User: The target is a DUF4388 domain-containing protein from Bdellovibrionota.

Target sequence: MSEGLLNILEEQSAMGFTGKINVLLQKNSQSFAVVLMLEGQLIHCLGANKSGEKAMLDLIFQDVSSTYDFKLVVEPEVVSAEEGIFTWSVSDLKKKSRNVYENYLKNQKLRPPNNLKLLVNADFIIKGSDVLHHEFDVLSTISDYSRVQDIYENCALLEYEITHALVSLRKKGAIKVLAGG

Starting minibinder: SEIEEEIEELAEELIKIAALIRKLKEYLKKNPDKSSKMIKFLISKFEKQYERIAEELEELIKKLQ

Here is the predicted structure of the unmutated complex.
Amino acid sequence: MSEGLLNILEEQSAMGFTGKINVLLQKNSQSFAVVLMLEGQLIHCLGANKSGEKAMLDLIFQDVSSTYDFKLVVEPEVVSAEEGIFTWSVSDLKKKSRNVYENYLKNQKLRPPNNLKLLVNADFIIKGSDVLHHEFDVLSTISDYSRVQDIYENCALLEYEITHALVSLRKKGAIKVLAGG
Amino acid sequence: SEIEEEIEELAEELIKIAALIRKLKEYLKKNPDKSSKMIKFLISKFEKQYERIAEELEELIKKLQ
């Protein structure tokens, strides 16, 4: 039924498309992402809480995973190279998206349940232990949202990166599980 | 009683977040030379989280009444 977002992007790329591809949620027509294409090349993607390369990869991941049902609105328009922050062929996107999905599969069983609630451990913060850049991004998100579902929905990282960071942070004693939830 | 259980859970979460904020603020007060932009940044986020949960709790209490 769905041909997948990659197939549609490939068709637009083959035609040398220049413009916007608006990705909307089928159920309510709300914007999920905007993809910019210049002469058949992918140059930008703007999502709700991600932009650029990660937004592009996350969009394909969500489509492949069937998390959402999408519809597309293709809008030809003038796009300058200065609006772009990367330059990928659709072939590049396919290779990168395969790598993202493979990493997702490796980490999938380590993902905590959606209803679980997490809290940052004050003693870890006070101690000043080193965290990797993506681990701090996850700590920052946990400081905004305690529920695992909300953490994954609001963090500017790919799903497997979030899972990897949570596992590492738990081992470091940086986070704890709240009772209930 | 599902509403009452949720109220209890949110109240416990607020208590734990408040304790976390207090502990970090006390640390900063006792260690002025170690003032950390990271700790201050995180306190700001925890305070916003506290406010959101407190609003949710208030709305649930209104539904019970």

Reply: All the structures and effects discussed here are computational predictions of the binding interface, not measurements.

User: What does I17A do to the binder?

Reply: It is predicted to bind much worse. I17, on the binder's first helix, only grazes target L119, yet with alanine no reliable complex emerges. That faint contact doesn't explain the loss; isoleucine may instead support the binder's own packing. The starting design remains the current lead.

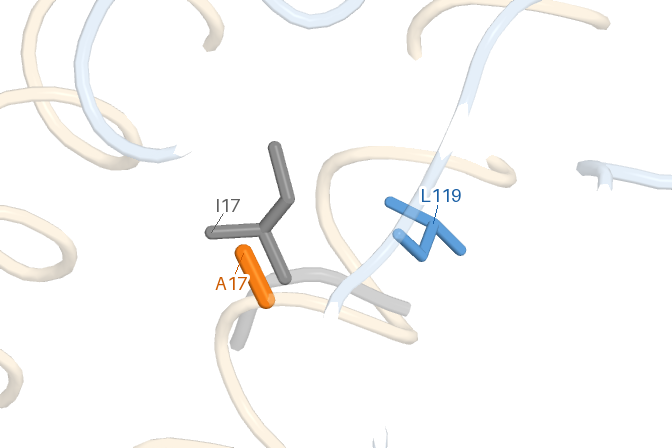
I17A near target L119, with the old side chain gray, the new one orange and target residues blue. In every panel, a dashed line is a polar contact in that particular model; the text counts only contacts that most of the models share.

User: How about L24D, on the same helix?

Reply: Predicted affinity decreases sharply. Binder L24 rests against a hydrophobic patch formed by target A122, I125 and I126, and the mutant has no dependable pose. Burying aspartate there would strip water from its charge with nothing to compensate, a likely reason for the drop.

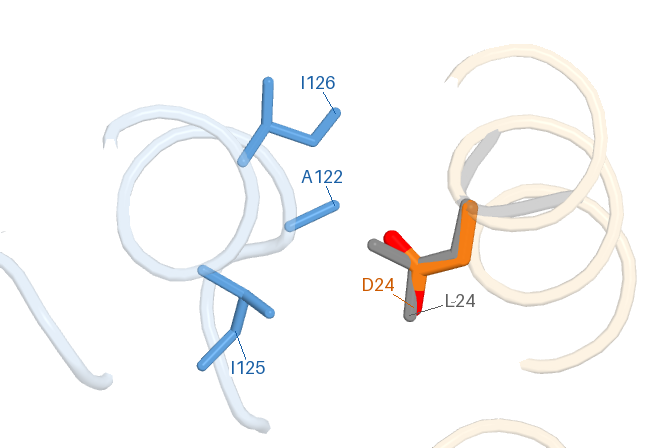
L24D overlaid on the current lead's pose, beside target A122, I125 and I126.

User: And Q49K, on the second helix?

Reply: It ranks about the same, so it isn't kept. Binder Q49 lies against target D144. Lysine retains that contact, reaches Y145 and S146, and hydrogen bonds to S146 and the I142 backbone. The added bonds may do little more than replace bonds to water.

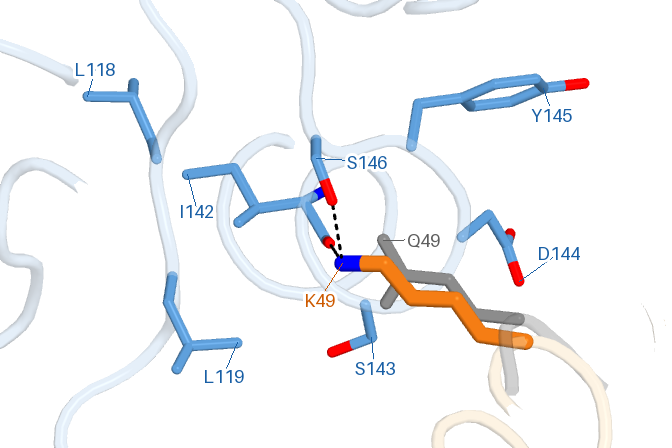
Q49K among target residues including I142, D144, Y145 and S146.

User: What happens with E9D?

Reply: Predicted affinity is essentially unchanged. Binder E9 just brushes target G180, and the shorter aspartate makes no lasting contact. There seems to be little to lose at this edge, and the current lead stands.

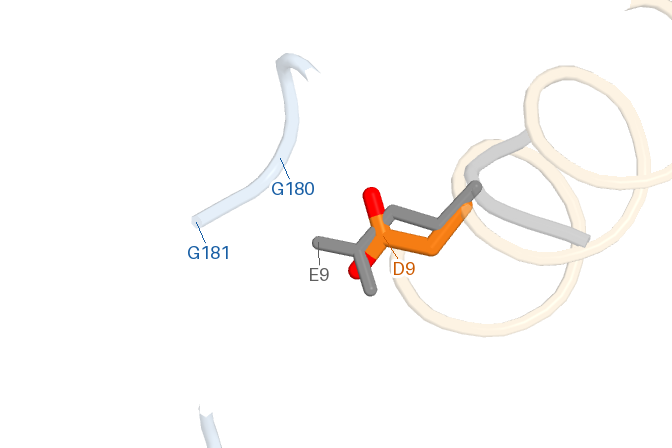
E9D near target G180 and G181.

User: What about Y27W together with R52K?

Reply: The pair is predicted to bind worse. Tryptophan still meets target I126, as tyrosine does, and lysine preserves arginine's hydrogen bond to the target D144 backbone. Elsewhere, binder I39 loses touch with target I125. The larger ring might shift the packing, but the two edits can't be separated.

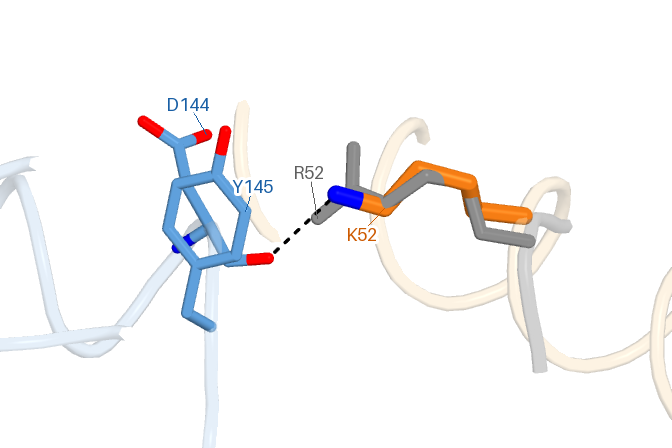
R52K beside target D144 and Y145.

User: How does E13Q fare?

Reply: It is expected neither to help nor to hurt. Binder E13 forms a salt bridge with target K117, hydrogen bonds to S146 and leans on L178. Glutamine keeps these partners, with a hydrogen bond replacing the salt bridge, so the charge appears dispensable. Binder L42, K45 and Q49 also gain contacts, but the edit isn't adopted.

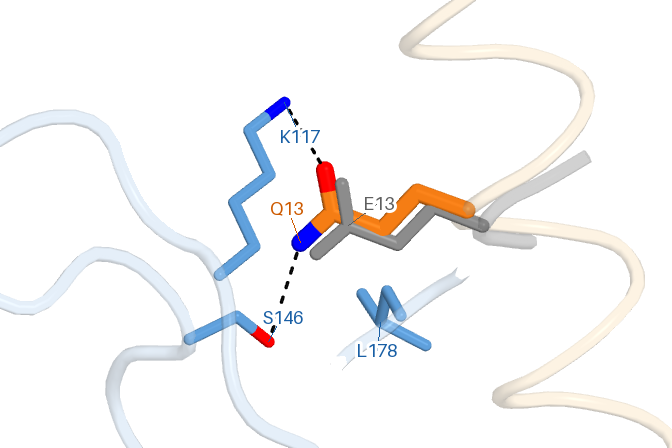
E13Q with target K117, S146 and L178.

User: And K23L with Y27I?

Reply: This mutant ranks far lower, and its placement on the target is uncertain. In the current lead, binder K23 touches target A122 and forms a salt bridge with D123, while Y27 covers I126. Leucine cannot pair with the acid, and isoleucine lacks the ring's reach; either could be responsible.

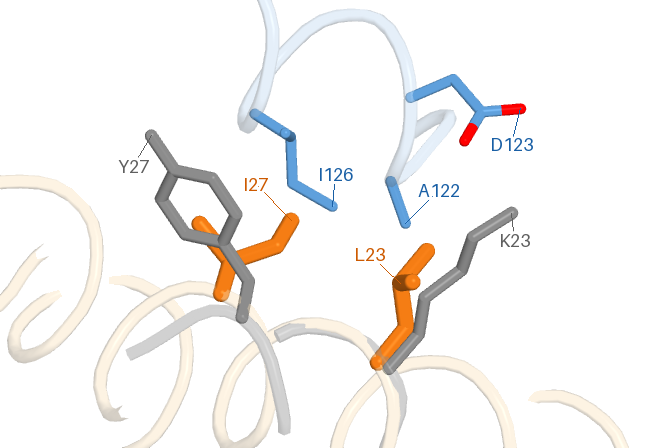
K23L and Y27I overlaid on the current lead's pose, near target A122, D123 and I126.

User: What about L10F with Y27R?

Reply: Together they are expected to hurt badly, and no convincing complex forms in the prediction. Binder L10 hardly meets target K117, so its contacts say little about phenylalanine. Arginine at 27 brings a charge toward hydrophobic target I126. Every replacement of Y27 so far accompanies a decline, though always alongside another edit.

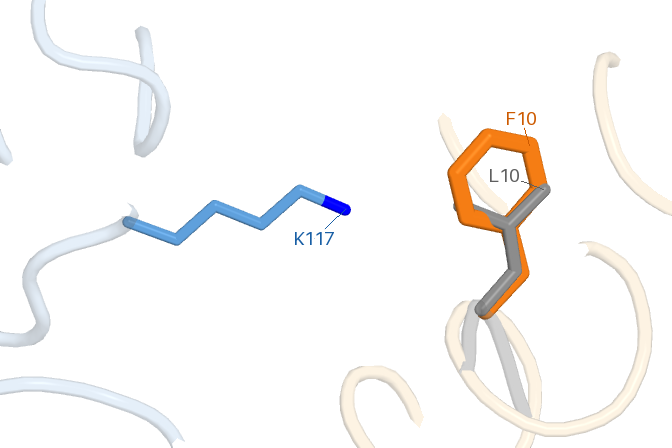
L10F overlaid on the current lead's pose, near target K117.

User: How do F41K and Q49M do together?

Reply: Predicted affinity decreases steeply, with no trustworthy pose. Binder F41 normally sits against target F136, and lysine swaps that aromatic pairing for a charged group. Methionine removes the polar amide that binder Q49 holds beside target D144. Both are plausible mismatches, and this mutant doesn't distinguish them.

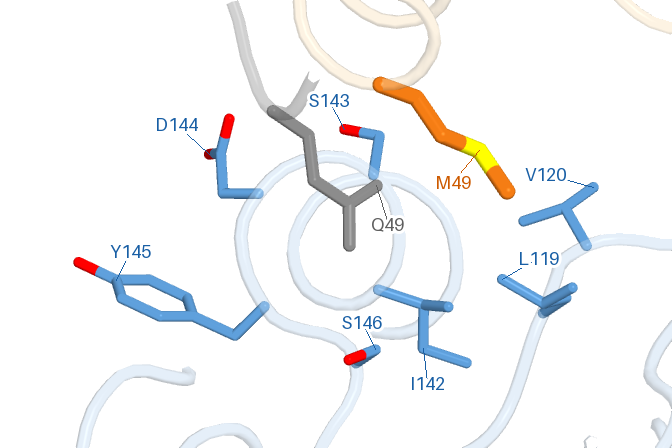
Q49M near target residues including I142, S143, D144 and S146.

User: And E9D combined with L42Q?

Reply: The combination is predicted to bind much worse and has no well-defined pose. Since E9D alone is neutral, L42Q is the likely cause. Binder L42 presses against target I125, a nonpolar side chain that offers glutamine's amide no hydrogen bonds.

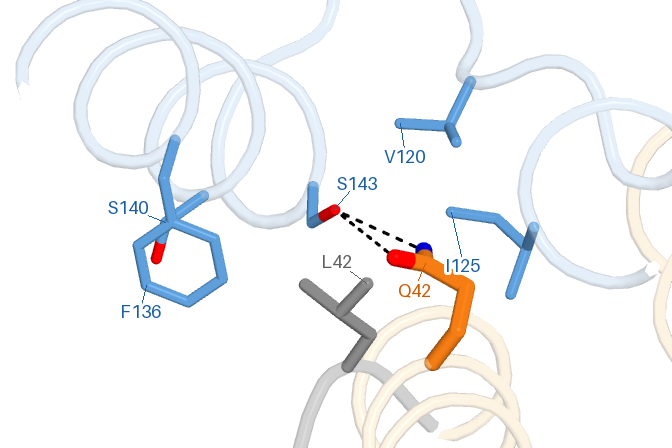
L42Q with target V120, I125, F136, S140 and S143.

User: What does K23Q with F41H do?

Reply: It ranks lower. Glutamine stays against target A122 but gives up lysine's salt bridge to D123. Histidine, smaller and more polar than phenylalanine, fails to hold the contact with target F136. Either loss could account for the decline.

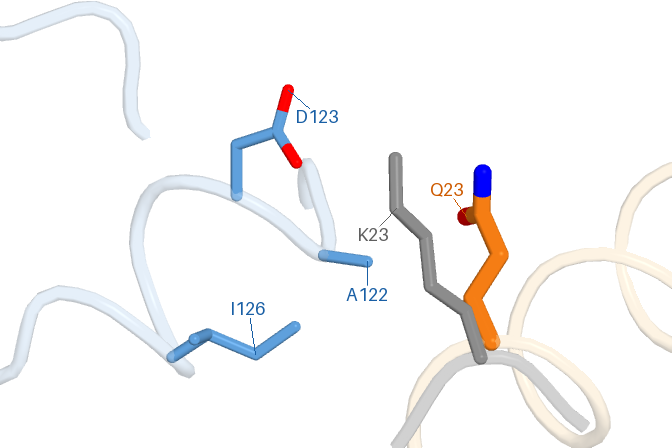
K23Q beside target A122, D123 and I126.

User: And K16E with F41M?

Reply: Predicted affinity stays about level, so the current lead is unchanged. Glutamate keeps binder K16's contact with target L178 and adds a salt bridge to target K176, while methionine loses steady contact with target F136. The gain may offset the loss, or a nonpolar side chain may simply be tolerable at 41.

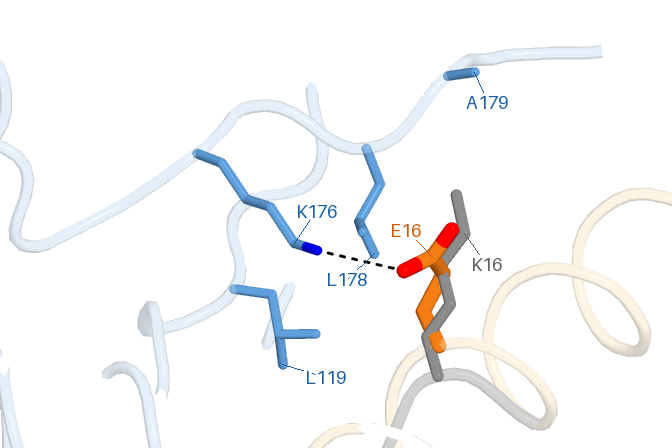
K16E with target L119, K176, L178 and A179.

User: What about K45N alone?

Reply: It is expected to hurt greatly, leaving the binding pose unresolved. Binder K45 lies along target S140 and S143, hydrogen bonds to S140 and forms a salt bridge with D144. Asparagine is short and neutral, so reach, positive charge or both probably matter here.

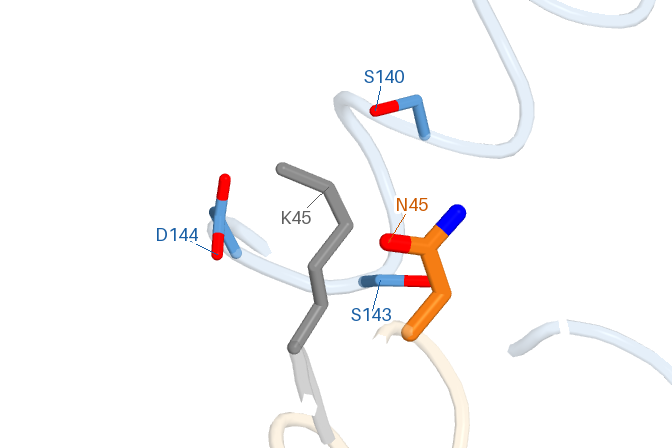
K45N near target S140, S143 and D144.

User: How does R52W compare?

Reply: It ranks far below the current lead, with no reliable placement. Binder R52 donates a hydrogen bond to the target D144 backbone. Lysine can make that bond too, but a rigid, uncharged tryptophan may be unable to reach it or fit beside this polar turn.

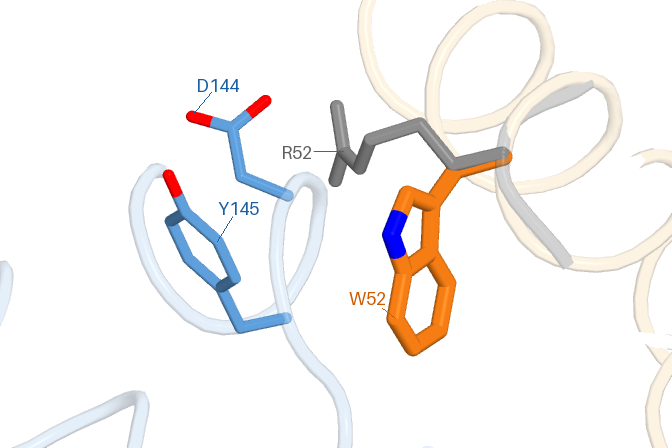
R52W overlaid on the current lead's pose, near target D144 and Y145.

User: What happens with L24F?

Reply: Predicted affinity increases, and this mutant becomes the current lead. Phenylalanine meets the same target residues as leucine, A122, I125 and I126, and probably covers the patch more fully. Nearby, binder M38 gains target I125, and binder I39 shifts from I125 to I126. Binder F41 picks up packing against target S140 as K45 loses it. Together with L24D, this suggests that position 24 rewards nonpolar bulk.

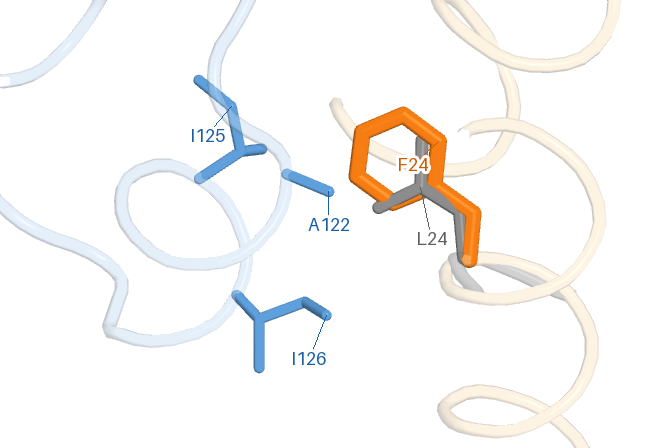
L24F with target A122, I125 and I126.

User: With F24 in place, what does F41Q do?

Reply: It is predicted to bind far worse, and the complex becomes uncertain. Binder F41 now rests on both target F136 and S140, and glutamine replaces its ring with a polar amide. The lysine and histidine mutants also decline while the methionine mutant holds level, which points to a need for hydrophobic character. Only this mutant tests the position alone.

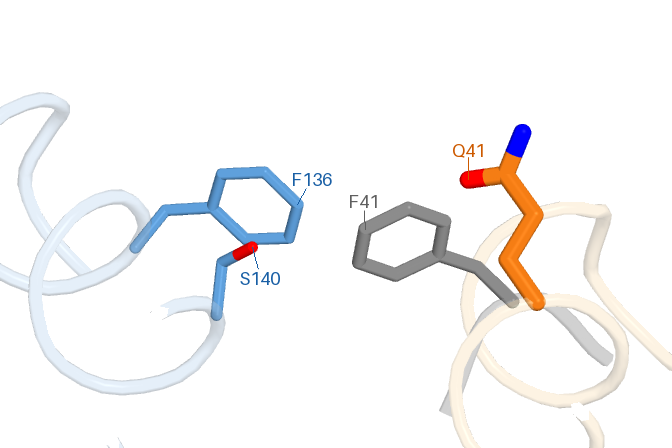
F41Q overlaid on the current lead's pose, near target F136 and S140.

User: And F46S with Q49N?

Reply: The pair is predicted to bind better and becomes the current lead, retaining F24. Binder F46 lies against target L119, V120 and S143, whereas serine only skims S143. In the L24F design, binder Q49 hydrogen bonds to the backbone of target I142, S143 and D144. Asparagine trades those bonds for one to S146 and stays against D144.

Elsewhere, binder E9 gains a hydrogen bond to the target G181 backbone, E13 packs against target K117, and K45 against target D144. Smaller side chains may let the binder settle more snugly, but neither edit can take the credit alone.

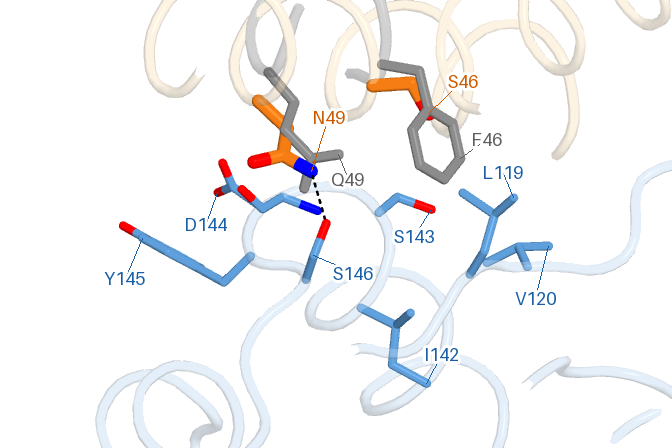
F46S and Q49N among target residues including L119, V120, S143, D144 and S146.

User: What about S46W from there?

Reply: Predicted affinity decreases a great deal. Where serine scarcely reaches target S143, tryptophan packs against V120 and S143 and hydrogen bonds to S143. However, binder E9 loses its bond to target G181, N49 its bond to S146, and R52 its salt bridge with D144. Phenylalanine fits here in earlier designs, but the still larger ring may wedge the partners apart. S46 stays.

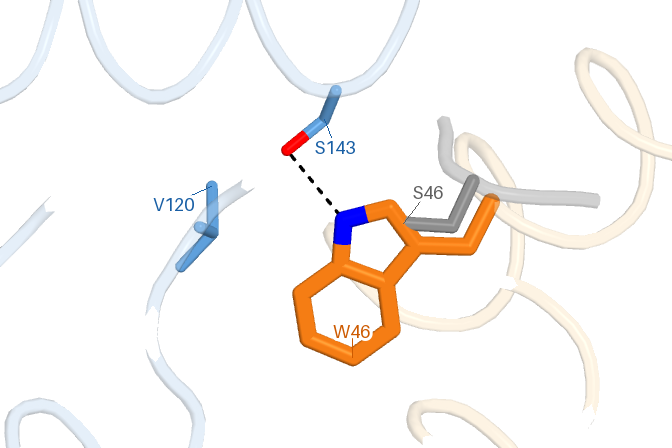
S46W beside target V120 and S143.

User: Which design comes out best overall?

Reply: The one carrying L24F, F46S and Q49N. It ranks far higher than the start, and its interface is predicted with confidence.

Final sequence: SEIEEEIEELAEELIKIAALIRKFKEYLKKNPDKSSKMIKFLISKSEKNYERIAEELEELIKKLQ

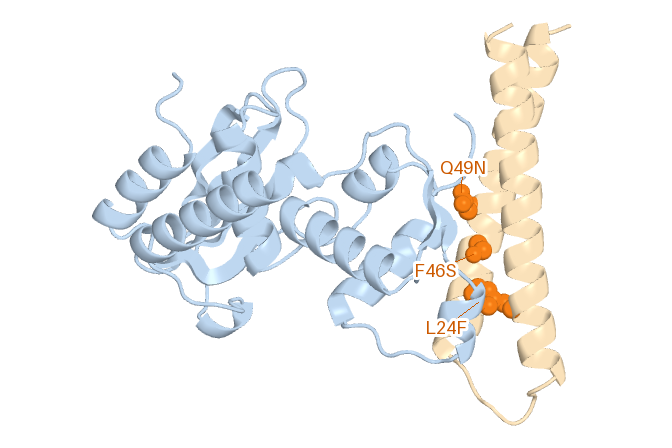
The final complex, with the target pale blue, the binder pale orange and side chains that differ from the start as orange spheres.

User: What does this target want from a binder?

Reply: The predictions favor broad nonpolar coverage of target A122, I125, I126 and F136. Binder F24, F41 and L42 carry this region, joined by Y27 and by the untested L20, M38 and I39. Phenylalanine outranks leucine at 24, and polar or charged side chains at 24, 41 and 42 are best avoided. I17 is worth keeping despite its faint contact, as is Y27, on less direct evidence.

Around target D144, the predictions favor long, positive side chains at binder 45 and 52, where asparagine and tryptophan respectively rank far lower. Binder K23 opposite target D123 also looks useful, though it is never changed alone. Binder positions 9, 13 and 16 appear more forgiving of polar swaps.

Near target S143 and S146, the favored pairing is a small serine at binder 46 with asparagine at 49. Avoid tryptophan at 46, where local gains come with lost bonds elsewhere and much weaker predicted binding.